# Designing a minibinder for a stress-response A/B barrel protein

The target is the stress-response A/B barrel domain-containing protein from Pleosporomycetidae.

Target sequence: MPQIQRLTLFKIPDAADLDQALAAYAKLEANNQKDGKPYILQMKAYKLHEDERSQGYTLAARTVFASLDDMKYYDNDCPAHGELKATVKPLIKGGPPLVLYMDF

Starting binder: SSMVEEFWENFLELAAAEGVEMDEEIRNEQWQMIESLARAFEERDGDGDGDDDALENPAYPVLRVLALIVKDEIEEREKERS

Co-folded model of the target and the binder:
């Protein structure tokens, strides 16, 4: 079965807020668990270069899951992801995150 | 399709700007990923293909992050060999 690559792009214009969001992803990497074990196969967040063509997106996160079920758990049940969302949501300005996923 | 070719050309430009050089294996992997991305956008936006206005196409920031991802992947493979 193919793995799932997920990309999430955020509009976070303040540099200090961007650093805070990066730290939140580091906590997610350390603390993500399903059934007592880490389940996110790969995770990294990227600062995007300032460029009008980036349309205000300043941060991108890549998360890789073993299955759609694991991604569904990530969205609905993962406490570490819940904490990340609480930290990052107030930092977003100018529109919602762009979320997409694909077979990997 | 023309959207796949457009996305591919933009990706190659962005990857080149990051200094990325791809061997055949990595290039084939990236092509498959770009094809999947283009299909996802065609399904989402059937009639609303961008003309020449890359700044209004939401795919461009995604292509930029894909260039950063492949840069990391190449650096990781280099570390494993050294």
């Amino acid at each position: 079965m193919p793995q799932i690559q997920r990309l999430t792009l955020f509009k976070i214009p303040d540099a200090a807020d961007l650093d805070q969001a990066l730290a939140a992803y580091a906590k997610l990497e350390a603390n993500n668990q399903k059934d007592g074990k880490p389940y996110i196969l790969q995770m990294k967040a990227y600062k995007l270069h300032e460029d009008e063509r980036s349309q205000g997106y300043t941060l991108a996160a890549r998360t890789v899951f073993a299955s759609l079920d694991d991604m569904k758990y990530y969205d609905n049940d993962c406490p570490a992801h819940g904490e990340l969302k609480a930290t990052v949501k107030p930092l977003i300005k100018g529109g919602p995150p762009l979320v997409l996923y694909m077979d990997f | 399709s023309s959207m796949v070719e457009e996305f591919w050309e933009n990706f190659l430009e962005l990857a080149a700007a990051e200094g990325v050089e791809m061997d055949e294996e990595i290039r084939n992997e990236q092509w498959q990923m770009i094809e999947s991305l283009a299909r996802a956008f065609e399904e989402r936006d059937g009639d609303g293909d961008g003309d020449d206005d890359a700044l209004e196409n939401p795919a461009y920031p995604v292509l930029r992050v894909l260039a950063l991802i492949v840069k990391d992947e190449i650096e990781e493979r280099e570390k494993e060999r050294s």

Every structure and every effect on binding described here comes from computation, not experiment.

## The target's L100 strand and D51 loop

Trial 1 makes the binder changes S36N, A40V and P58Q, which are predicted to strengthen binding greatly. On helix 2, S36 and A40 have no steady partners, whereas N36 lies against target M102 and V40 against target L100. Binder F41 and R44 also settle onto L100, while position 58 stays marginal. Better cover for this hydrophobic strand probably helps, though no single change can take the credit. This design becomes the reference.

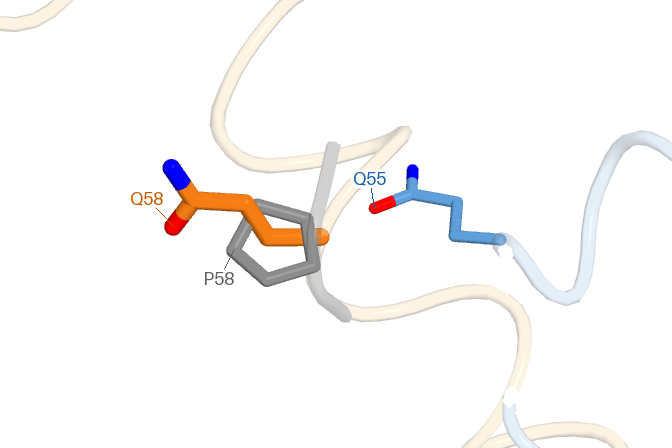
P58Q near target Q55, with the old side chain gray, the new one orange and target residues blue. These views use one predicted model apiece and draw its polar contacts as dashes; the text follows the consensus of the predictions, so the two can differ.

Trial 2 adds E6R and R64Q and is predicted to strengthen binding. Binder position 6 has no steady target contact either way. On helix 3, R64's salt bridge to target D51 gives way to hydrogen bonds from Q64 to target D51 and S54. A neutral residue may sit more easily near the target's positive R53. Both changes enter the reference.

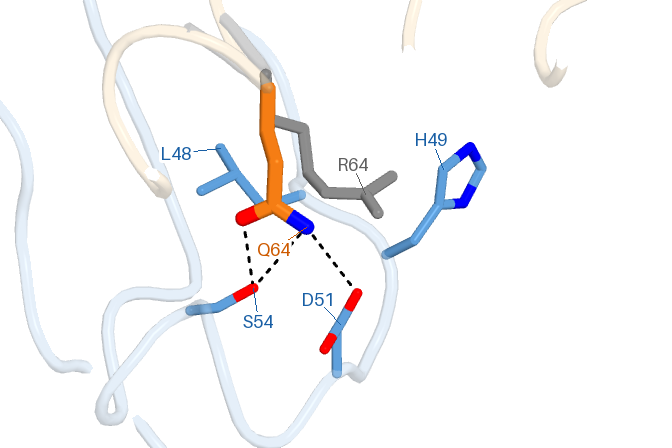
R64Q with target L48, H49, D51 and S54.

## Around target H49, R53 and the sheet face

With E18T, Y60Q and V65F, trial 3 is predicted to weaken binding sharply. Binder helix 1 loses E18's hydrogen bond to target H49, and glutamine replaces the aromatic ring against target R53. Binder V65 fits among target L9, L48 and A60; phenylalanine keeps A60 but otherwise shifts to target L7, Y46, A61 and R62. It may be too bulky for valine's niche.

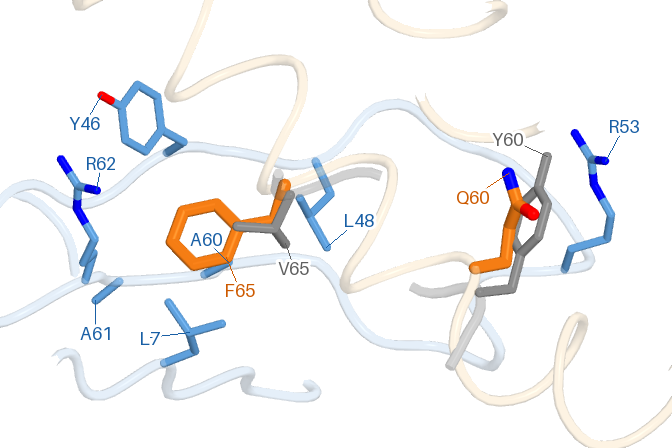
V65F and Y60Q with target L7, Y46, L48, R53, A60, A61 and R62.

Trial 4 pairs E18A with Y60N, which is predicted to weaken binding. The hydrogen bond to target H49 disappears again, and binder N60 still meets target R53. An aromatic ring offers arginine's flat, charged end a broader surface than a small amide does, so losing it is a plausible cost.

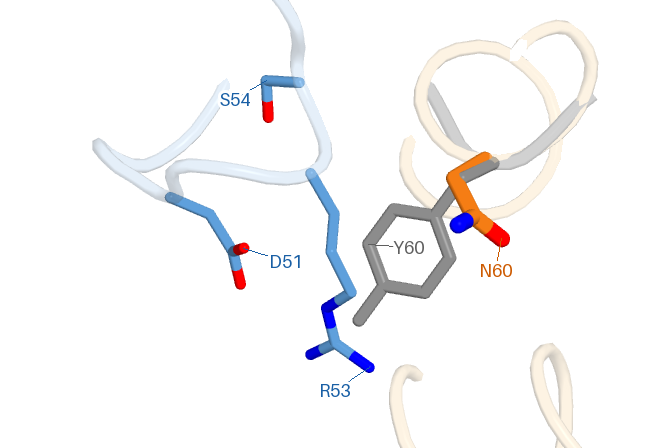
Y60N beside target D51, R53 and S54.

In trial 5, E18L, L37K and E73V are predicted to weaken binding greatly. The binder cannot be placed reliably, so there are no new contacts to interpret. In the reference, binder L37 lies at the fringe of target L100 and M102, hydrophobic surroundings where lysine's charge could be costly.

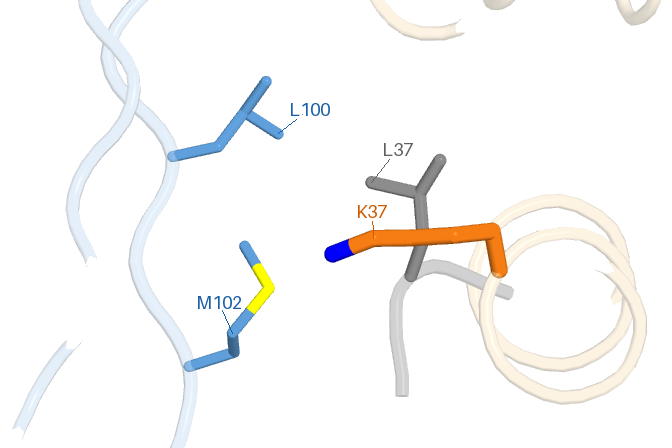
L37K near target L100 and M102.

## Helix 3 and its neighbors

E24D, G46A and I69A, in trial 6, are predicted to leave binding about the same. Binder positions 24 and 46 have no steady target partners. Alanine gives up most of I69's contact with target Y46 and R62, while binder L37 and Q64 gain contacts elsewhere. Either the large side chain is dispensable or those gains compensate. The reference stands.

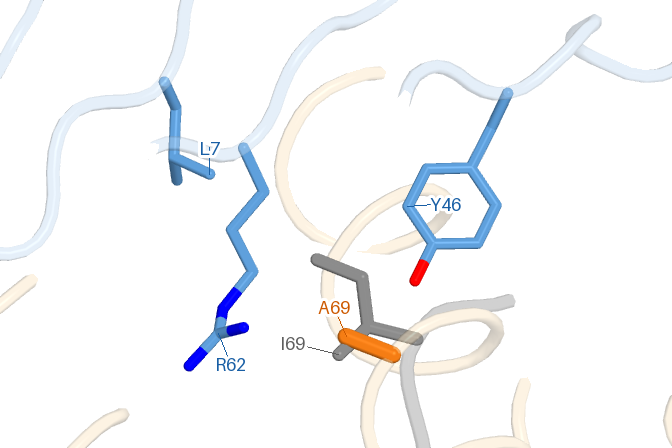
I69A with target L7, Y46 and R62.

Trial 7 combines V62A, V65T and I69A, with little predicted effect on binding. Binder A62 only grazes target L9 and L100, and A69 again loosens from target Y46 and R62. Binder T65 keeps target A60 but loses L9 and L48. Threonine is about as large as valine, suggesting that size matters more at position 65 than strict hydrophobicity. None of these changes is kept.

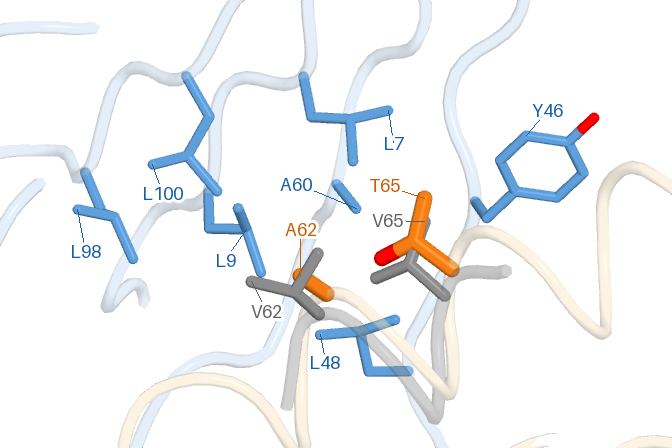
V65T and V62A among target L7, L9, Y46, L48, A60, L98 and L100.

Trial 8 brings E18R, R44Y and P61S and is predicted to weaken binding substantially. Binder R18 still hydrogen-bonds to target H49. Tyrosine at 44 loses arginine's hold on target L100 and the V99 backbone. Serine at 61 keeps target Y57 and bonds to the S54 backbone, but lacks proline's contact with L9. A polar group may suit this partly hydrophobic site poorly, although the effects cannot be separated.

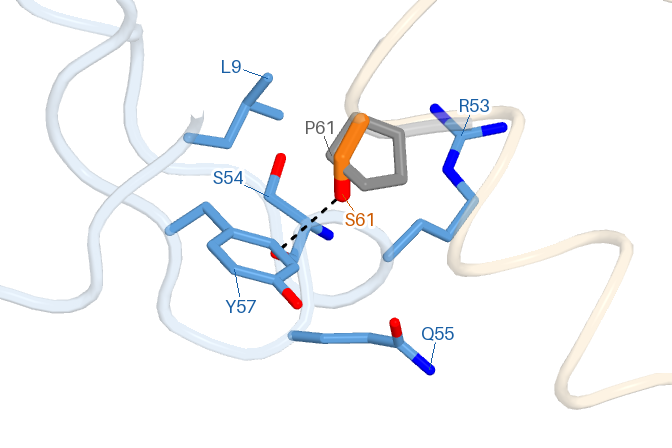
P61S with target L9, R53, S54, Q55 and Y57.

For N10I and E75R in trial 9, predicted binding hardly moves. Binder position 10 remains without a steady partner, while R75, unlike the glutamate, comes close to target K44. Like charges repel, but flexible side chains at an interface's edge may be screened by water. The reference is retained.

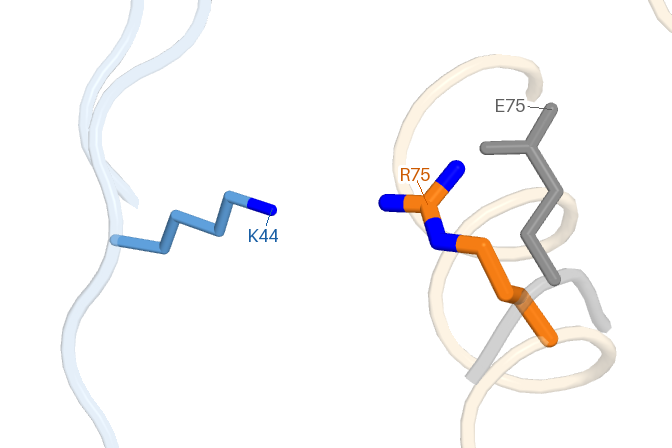
E75R near target K44.

Trial 10 tests Y60W, Q64L and I69M, and binding is predicted to hold level. Tryptophan preserves an aromatic face against target R53. Leucine trades Q64's hydrogen bonds for packing against target R53 and S54, and methionine adds target L7 to isoleucine's partners. The hydrogen bonds thus look replaceable, consistent with neutrality being useful at binder position 64. Nothing carries forward.

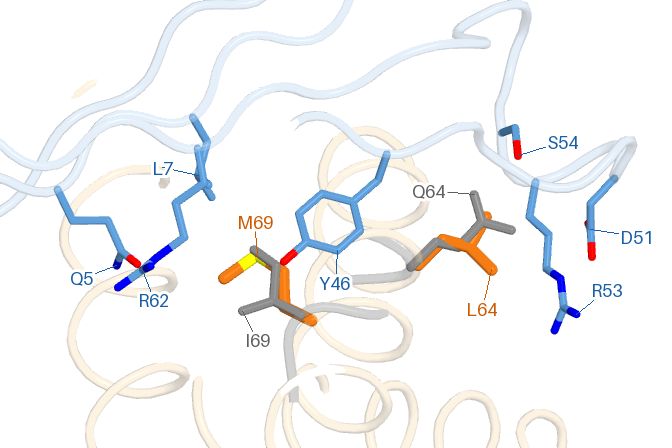
I69M and Q64L with target Q5, L7, Y46, D51, R53, S54 and R62.

D53E and P61A make up trial 11, which is predicted neither to strengthen nor to weaken binding appreciably. Binder position 53 makes no steady target contact. Alanine at 61 keeps target S54 and Y57 but loses L9, so losing L9 alone is unlikely to explain trial 8. These changes are also set aside.

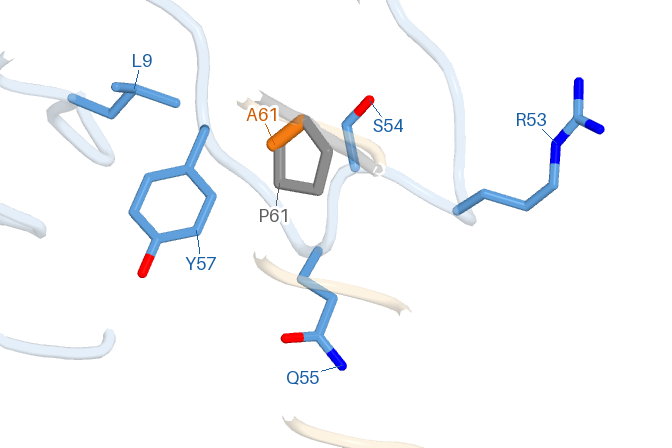
P61A with target L9, R53, S54, Q55 and Y57.

## Helix 2 and the interface rim

In trial 12, F41L and Q58F leave predicted binding essentially unchanged. Leucine takes over phenylalanine's contact with target L100, suggesting that binder position 41 does not need a ring. Binder F58 reaches target L98, where glutamine only brushes Q55, but binder V62 loses target L9. The reference stays.

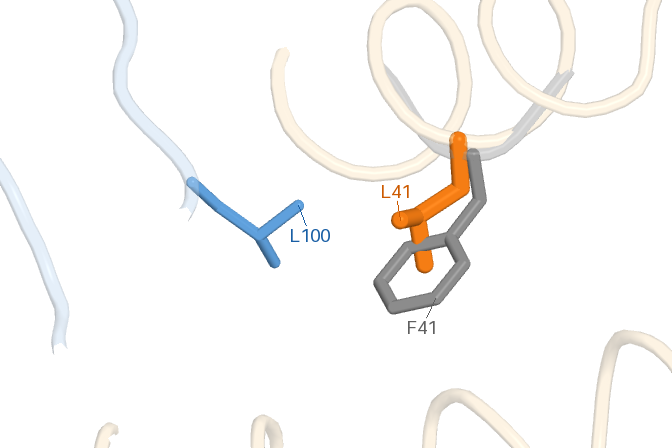
F41L against target L100.

Together, E18A, F41Y and D72E in trial 13 are predicted to weaken binding. Binder Y41 still covers target L100, and E72 preserves aspartate's salt bridge to target K44 and hydrogen bond to Y46. The bond to target H49 is lost, as is binder R44's packing against L100. Those losses may contribute, but so may the added hydroxyl or the longer acid.

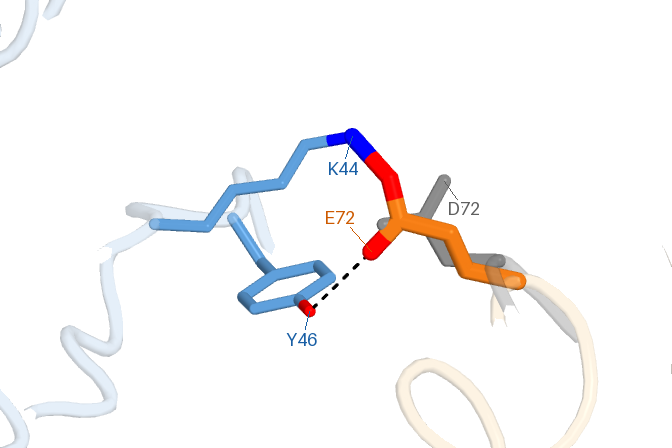
D72E with target K44 and Y46.

Trial 14 introduces E18L, R44M and E73K, with no appreciable change in predicted binding. The hydrogen bonds to target H49 and V99 vanish, along with binder R44's packing on L100 and E73's faint contact with target R62. Binder Q64 now bonds to the H49 backbone and M33 meets target M102, perhaps compensating. Binder E18 therefore appears replaceable, and suspicion in trial 5 shifts toward L37K or E73V. The reference is unchanged.

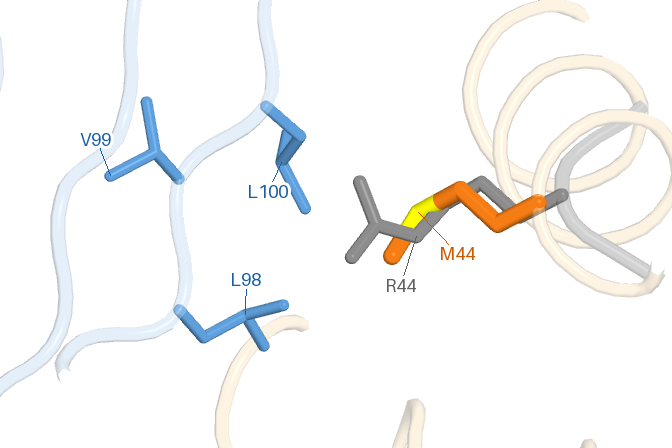
R44M beside target L98, V99 and L100.

E18Q, L37E and F41M, in trial 15, are predicted to weaken binding severely. Glutamine keeps the hydrogen bond to target H49, but methionine loses F41's contact with target L100. Binder E37, like leucine, skims target L100 and M102. Reduced hydrophobic cover and a charge beside that patch are both plausible causes, the latter echoing L37K.

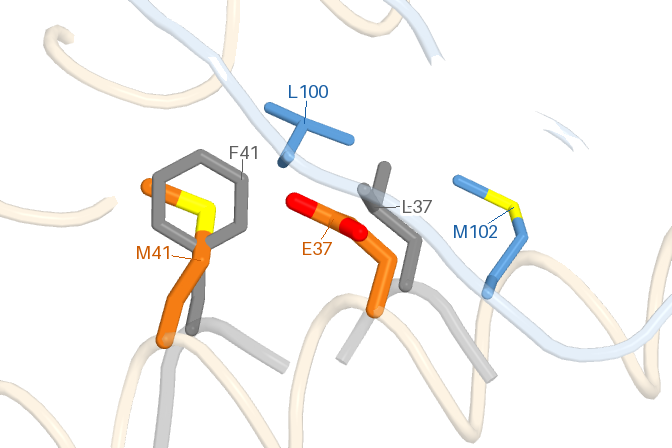
L37E and F41M with target L100 and M102.

Trial 16 couples R44M with Q58R and is predicted to leave binding much as it is. Methionine again gives up target V99 and L100, while binder L37 moves onto L100. Binder position 58 still only brushes target Q55. Losing R44's contacts seems tolerable, so that loss alone does not explain trial 8. Neither change is adopted.

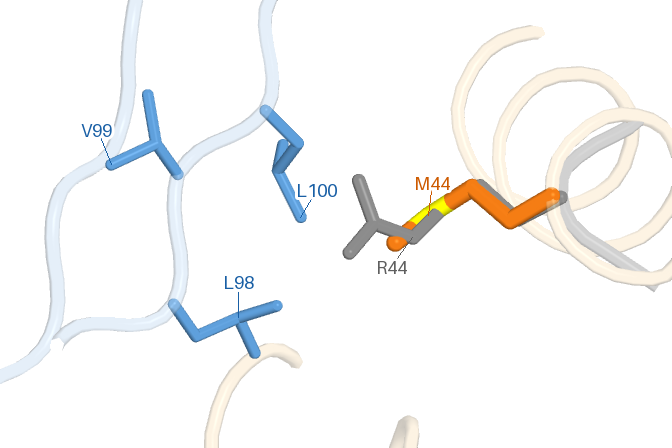
R44M near target L98, V99 and L100.

## The whole interface

The best design is the reference from trial 2. Its changes, E6R, S36N, A40V, P58Q and R64Q, are together predicted to strengthen binding greatly over the start.

Final binder: SSMVERFWENFLELAAAEGVEMDEEIRNEQWQMIENLARVFEERDGDGDGDDDALENQAYPVLQVLALIVKDEIEEREKERS

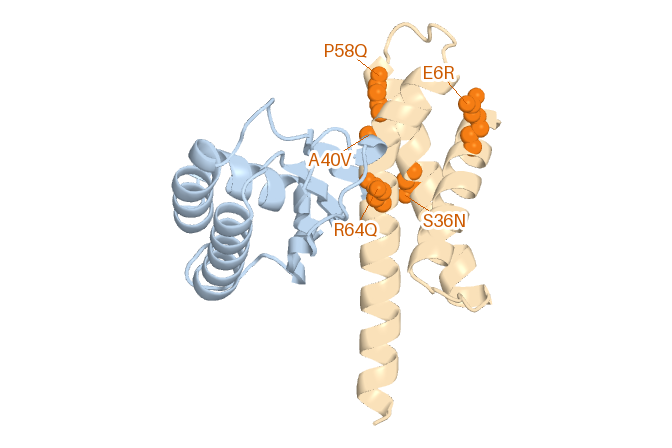
The final complex, with the target pale blue, the binder pale orange and side chains that differ from the start as orange spheres.

The predictions favor hydrophobic cover for target L100 from helix 2, with valine at binder position 40 and phenylalanine or leucine at 41. Along helix 3, they favor an aromatic residue at 60 against target R53, proline or alanine at 61, a neutral residue at 64, and a valine-sized one at 65 over target A60. Binder L68 and D72 complete the interface around target Y46 and K44, though their necessity is untested. Binder positions 62 and 69 tolerate alanine, and the hydrogen bonds from E18 and R44 can be spared in some combinations.

The predictions disfavor designs with a charge at binder position 37, a small amide at 60 or a bulky ring at 65, as well as the combinations containing P61S with R44Y, F41M, or F41Y with D72E. Each warning is an inference from changes made together.